Side-chain substitutions in a nanobody against a Deinococcus regulator of ribonuclease activity homolog

The target was a regulator of ribonuclease activity homolog from Deinococcus: MTDPELAALADELHRALPGRDLTCDLSDALGHGESQDGGGALPPGFRPLHSRRPFAGLAVTASPQDTELGAVYAALDLAPAGSVLVIGGPATHAFWGERTTRAALGRGVRAAVLAGACRDVSAVHHLGFAVVCSGVTPLAGRRREGGAVQVPLAVGGVLVYPGDLVVGDDNGVVVVPARRAAEIVPALLRALPSALSPDRSTP

The starting nanobody, numbered sequentially rather than by an antibody scheme, was: QLQLVESGGGLVQAGGSLRLSCTASGSSDFMGWFRQGPGKEREFVAVINWAGDRTYYVDSVKGRFTISRDNAKNTLYLQMNSLKSEDTAVYYCAAWDVANSGYAYWGKGTRVTVSS

Binding was never measured; all structures and effects described here were computed predictions.

1. The binder's Phe30, which lay against target Pro152, Leu153, Ala154, Leu159 and Tyr161, was changed to Asn. For this variant, the interface was predicted to bind far worse, and the starting design remained the incumbent. The binder could not be placed reliably, probably because a small polar amide was a poor partner for this hydrophobic patch.

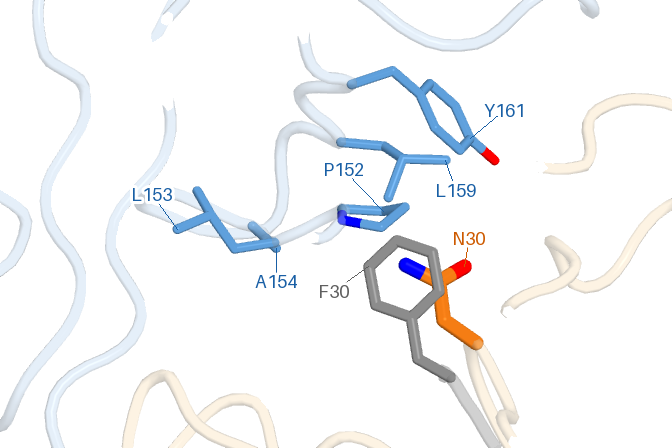
Phe30 to Asn, with the old side chain gray, the new one orange, and target Pro152, Leu153, Ala154, Leu159 and Tyr161 blue. Each close-up shows one of several predicted models, with close polar atoms joined by dashes; the description keeps to bonds found in a majority of the models.

2. Ser101 to Thr altered a binder residue that touched target Gly88 and Gly89 and shared a backbone hydrogen bond with the latter. In silico, the substitution lowered affinity. Thr kept those contacts and reached target Ala115, while binder Phe34 met target Ala148. These additions did not explain the loss.

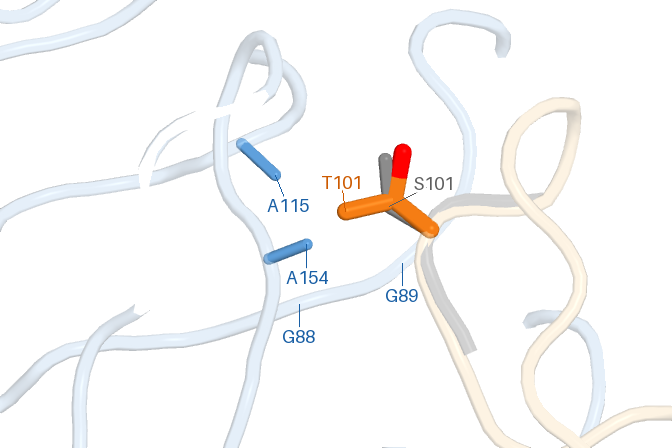
Ser101 to Thr beside target Gly88, Gly89 and Ala115.

3. The same serine, alongside the two target glycines, was changed to Met. With this substitution, the modelled complex was about as tight as the incumbent's, and Ser was retained. Met preserved the serine's contacts and extended to target Ala115 and Val155, suggesting that extra nonpolar contact here brought little net benefit.

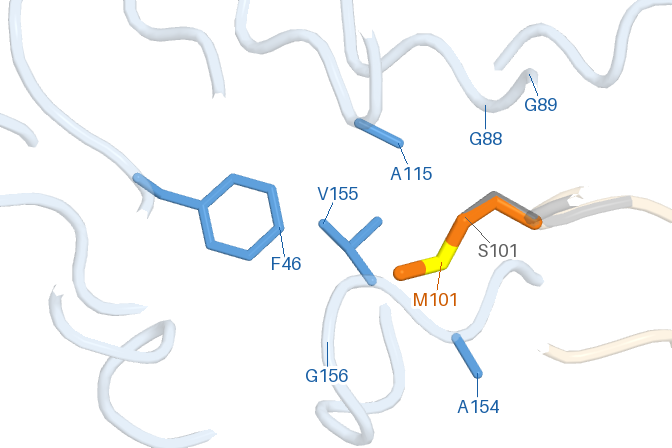
Ser101 to Met near target Gly88, Gly89, Ala115 and Val155.

4. Trp96 to Met replaced a binder ring resting on target Leu153 and Ala154. The complex was expected to form less readily. Met still touched both, but binder Phe30 lost target Pro152 and Leu153, and binder Ser101 traded its contact with target Gly88 for a hydrogen bond to the Ala154 backbone. The rigid indole may have helped position its neighbours.

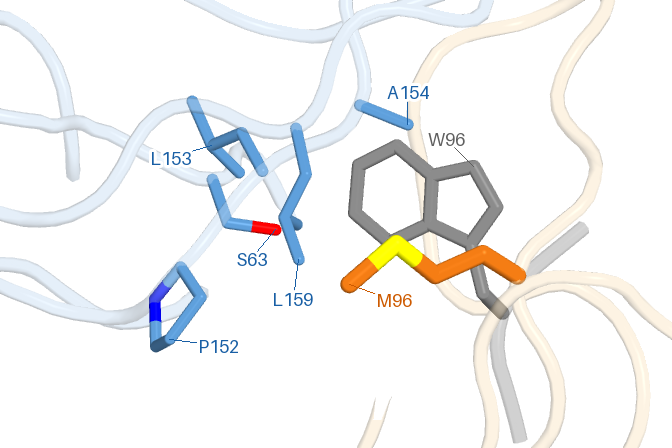
Trp96 to Met against target Pro152, Leu153 and Ala154.

5. The binder's Arg54, which leaned on target Tyr161 near the like charge of target Arg179, was changed to Val. The variant gave a predicted affinity loss. No dependable binding geometry emerged, but any relief of charge repulsion apparently failed to compensate for losing the long side chain.

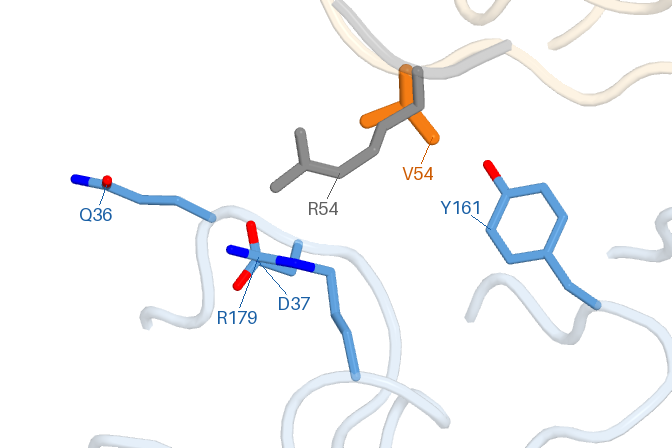
Arg54 to Val near target Tyr161 and Arg179.

6. Arg54 to Tyr put an aromatic ring at the same binder position, next to target Tyr161 and Arg179. The interface was predicted to bind far worse. The arrangement of the complex was uncertain; possibly a stiff ring could not fit where flexible arginine had.

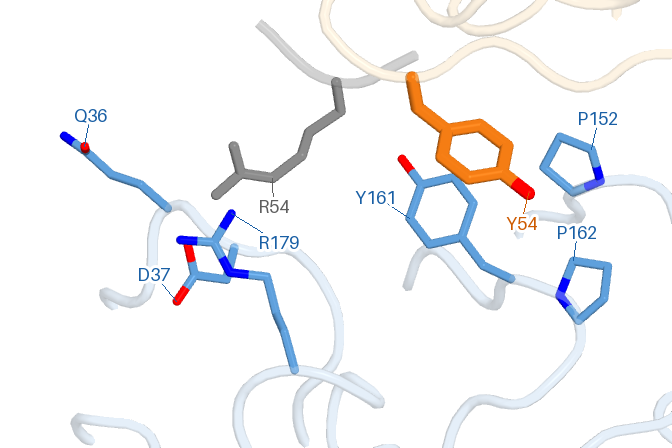
Arg54 to Tyr near target Asp37, Tyr161 and Arg179.

7. Arg54 to His exchanged the binder's arginine on target Tyr161 for a small, mostly neutral ring. Computed affinity fell. His touched target Gln36 and Asp37 and hydrogen-bonded to the Gln36 backbone, while binder Phe34 gained target Val151. These contacts seemingly did not make up for leaving Tyr161.

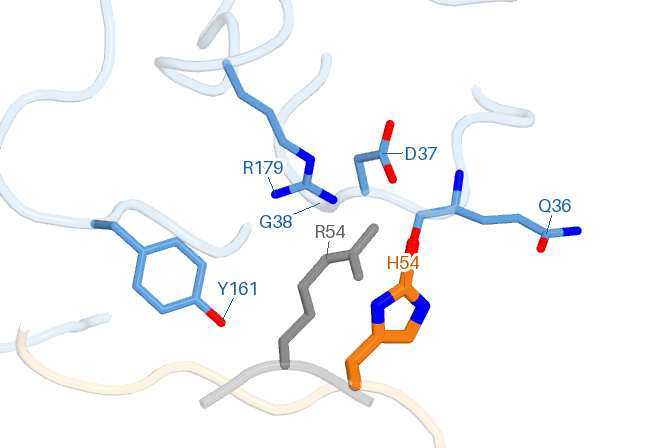
Arg54 to His with target Gln36, Asp37 and Tyr161.

8. This step combined Asp29 to Glu with Gly102 to Gln in the binder. Asp29 had no persistent partner, and Gly102 only grazed target Ser63. When both were introduced, the modelled complex was far tighter, and the variant became the incumbent. Glu29 reached target Leu159, while Gln102 lay against target Asp66 and hydrogen-bonded to the backbones of Pro64 and Asp66. Binder Asn100 gained target Pro90, and binder Phe30 lost target Ala154. The longer side chains plausibly bridged gaps, although their separate contributions were unresolved.

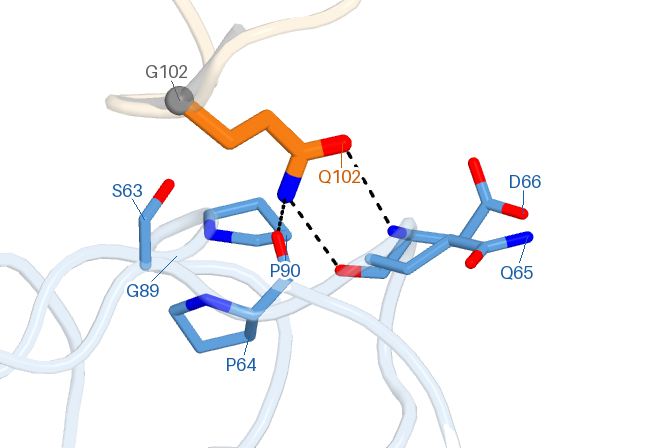
Gly102 to Gln beside target Ser63, Pro64, Gln65 and Asp66.

9. The binder's new Gln102, bonded to the backbones of target Pro64 and Asp66, was changed to His. The complex was expected to form far less readily. His still touched Asp66 but made neither hydrogen bond, and binder Tyr103 lost target Val151. The reach and geometry of the glutamine amide therefore appeared important for engaging this target loop.

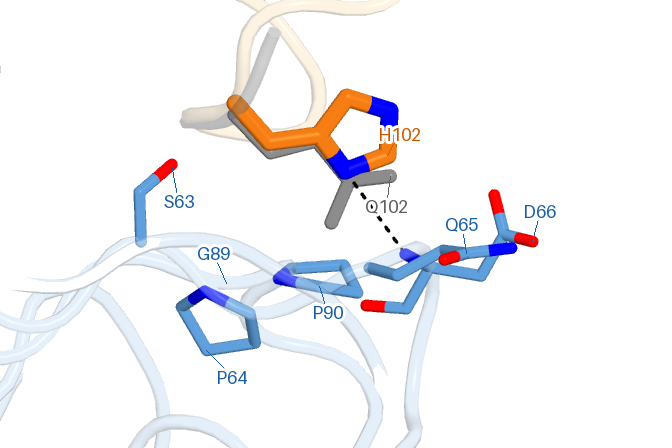
Gln102 to His beside target Pro64 and Asp66.

10. Phe30 to Leu altered the binder residue that now covered target Pro152, Leu153 and Leu159. The variant gave a large predicted affinity gain and became the incumbent. Leu kept those partners and recovered target Ala154, whose backbone also formed a hydrogen bond with binder Trp96. A smaller side chain that remained hydrophobic probably let the surfaces settle closer together.

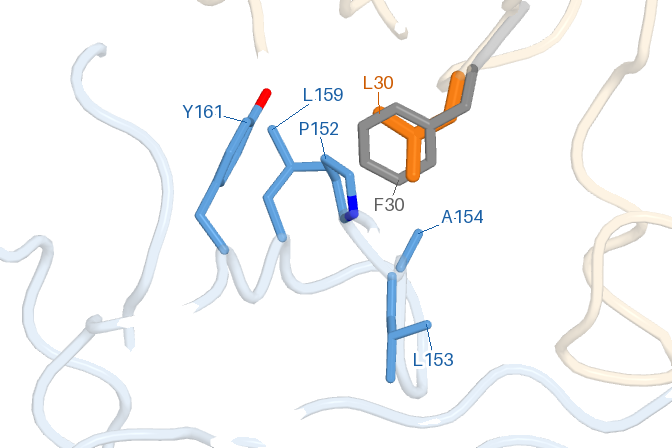
Phe30 to Leu against target Pro152, Leu153, Ala154 and Leu159.

11. The binder's Asn49, in contact with target Leu159, was changed to Ile. For this variant, the interface was predicted to bind worse. Ile touched both Leu159 and target Tyr161, but binder Leu30 lost target Ala154 and binder Ser101 no longer packed against target Gly89. The branched side chain may have gained local contact at the expense of the wider fit.

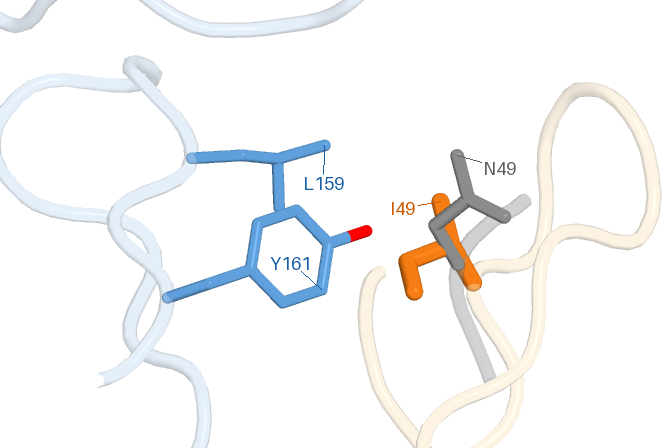
Asn49 to Ile beside target Leu159 and Tyr161.

12. Arg54 to Lys preserved the binder's charge at a position that now touched target Tyr161 and Arg179 and hydrogen-bonded to the target's Asp37 backbone. In silico, affinity dropped. Lys bonded to the backbone of target Gln36 and touched Asp37, leaving Tyr161 and Arg179. Positive charge alone thus seemed insufficient; the flat guanidinium group may have suited the tyrosine better.

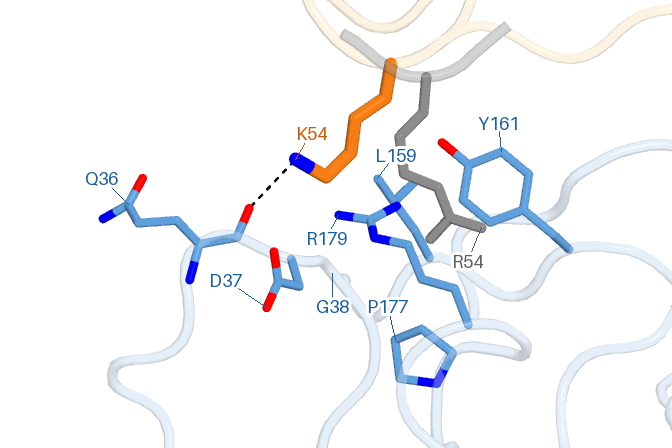
Arg54 to Lys among target Gln36, Asp37, Tyr161 and Arg179.

13. Tyr103 to Thr shortened a binder residue that contacted target Ser63, Val151 and Pro152, with hydrogen bonds to Ser63 and the Pro152 backbone. With Thr introduced, the modelled complex was far weaker. Thr merely brushed Ser63. Binder Leu30 and Trp96 both lost target Leu153, and Leu30 also lost Ala154, although binder Trp96, Val98 and Ser101 found new contacts with target Pro152 or Ala154. The tyrosine probably served as an anchor that also kept neighbouring residues aligned.

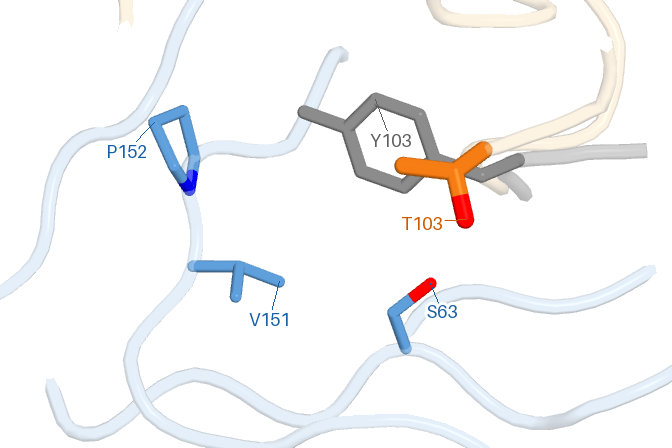
Tyr103 to Thr with target Ser63, Val151 and Pro152.

14. Asn49 to Ser and Tyr56 to Asn were made together in the binder. Asn49 had touched target Leu159, and Tyr56 had spanned target Pro152, Tyr161 and Pro162. The complex was expected to form less readily. Ser49 only skimmed Leu159 and Tyr161, and Asn56 retained just Pro152. The binder's backbone gained a hydrogen bond from Arg54 to target Tyr161 but lost that from Tyr103 to target Ser63. Reduced nonpolar coverage was a likely cause, though neither substitution could be singled out.

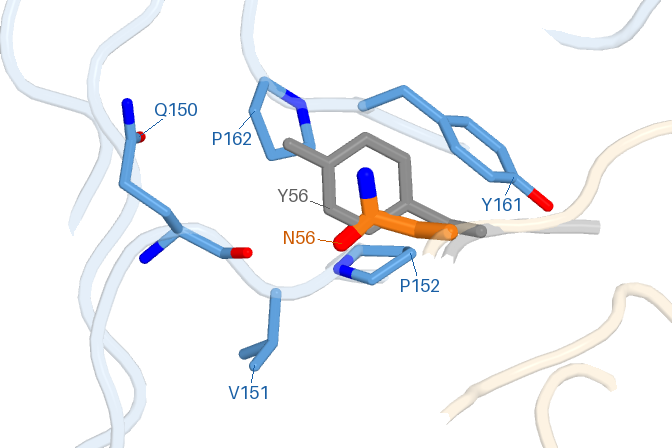
Tyr56 to Asn near target Pro152, Tyr161 and Pro162.

15. The binder's Arg54, still engaging target Asp37, Tyr161 and Arg179, was changed to Trp. The result was a large predicted affinity loss. Trp touched the same residues and hydrogen-bonded to Tyr161 instead of the Asp37 backbone, but binder Leu30 lost target Pro152 and binder Tyr103 ceased to pack against target Ser63. As suspected for Tyr, a bulky ring may have disturbed the binder's seating.

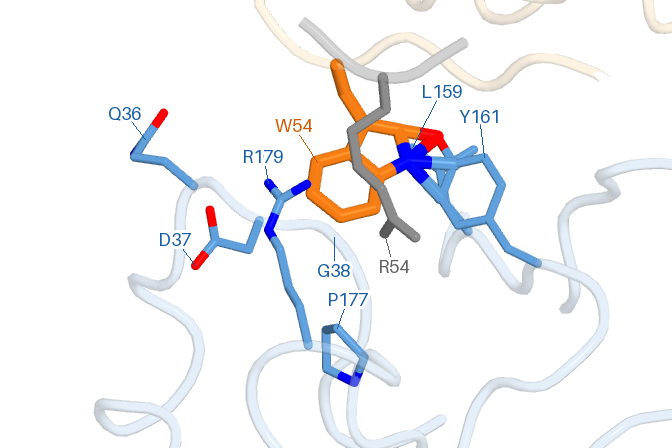
Arg54 to Trp among target Asp37, Tyr161 and Arg179.

16. Asn49 to Pro replaced the binder amide lying on target Leu159. For this variant, the interface was predicted to bind better, making it the incumbent. Pro kept the Leu159 contact, while binder Arg54 gave up its bond to target Asp37 and bonded through its own backbone to target Tyr161. Proline's compact nonpolar ring may have suited the leucine while restraining the binder's backbone in a way that Asn, Ile and Ser could not.

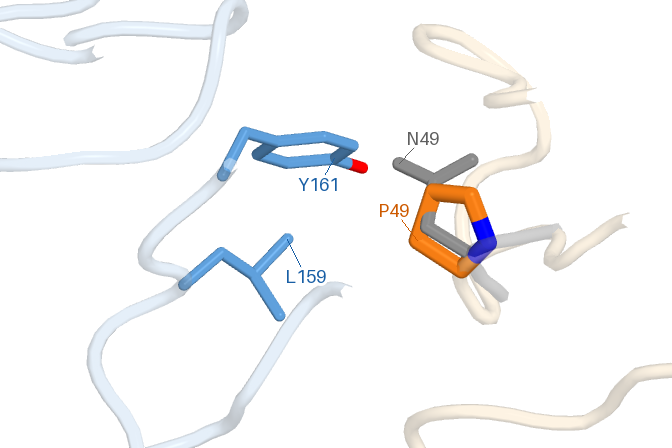
Asn49 to Pro beside target Leu159 and Tyr161.

17. The binder's Leu30, seated on target Pro152, Leu153, Ala154 and Leu159, was changed to Lys. Computed affinity fell sharply, and Leu was retained. No reliable placement of the binder was obtained. Burying a charge against this nonpolar surface was presumably costly, consistent with the result for polar Asn.

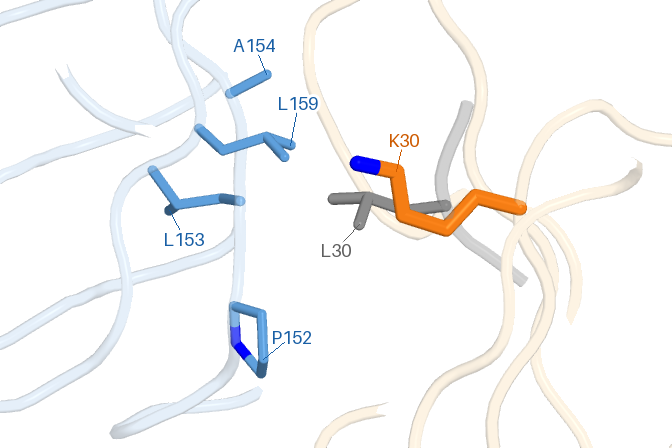
Leu30 to Lys with target Pro152, Leu153, Ala154 and Leu159.

The best design in the series, from step 16, carried Asp29 to Glu, Phe30 to Leu, Asn49 to Pro and Gly102 to Gln, and was predicted to bind far better than the start. Its sequence was: QLQLVESGGGLVQAGGSLRLSCTASGSSELMGWFRQGPGKEREFVAVIPWAGDRTYYVDSVKGRFTISRDNAKNTLYLQMNSLKSEDTAVYYCAAWDVANSQYAYWGKGTRVTVSS

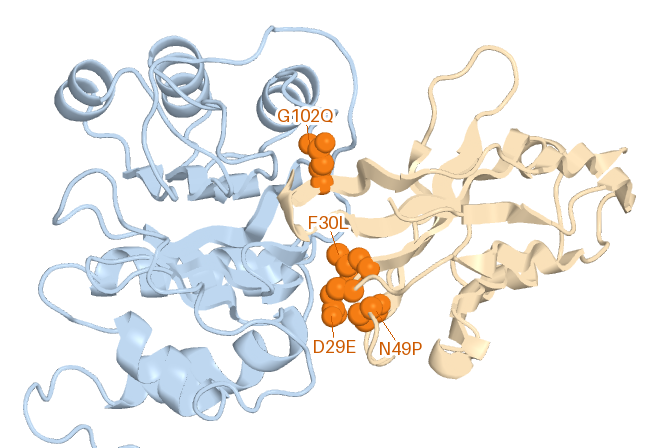
The final complex, with the target pale blue, the binder pale orange and the side chains that differ from the start as orange spheres.

The predictions favored a binder that covered the target's largely hydrophobic surface at Val151 through Ala154, Leu159 and Tyr161 with closely fitting side chains. On the binder, this meant Leu rather than Phe at position 30, compact Pro at 49, and aromatic rings at Trp96 and Tyr103. Tyr56 probably belonged with them, although it was changed only in combination. Phe34, Phe44 and Val47 also lined this surface but were never varied.

Around that patch, the predictions favored hydrogen bonds to the target's backbone, notably from binder Gln102 to Pro64 and Asp66. Binder Ser101 bonded to target Gly89 through its main chain and gained nothing from enlargement, while the contribution of binder Glu29 was never isolated. Binder position 54 preferred Arg to every alternative tried, despite the nearby target Arg179; in the final model it lay on target Tyr161 and formed a salt bridge with target Asp164.

The predictions disfavored polar or charged residues at binder position 30, large rings at 54, His at 102 and Thr at 103 most strongly, followed by Met at 96, Ile at 49 and Thr at 101. Added local contacts were a poor guide to predicted affinity unless the rest of the interface was considered with them.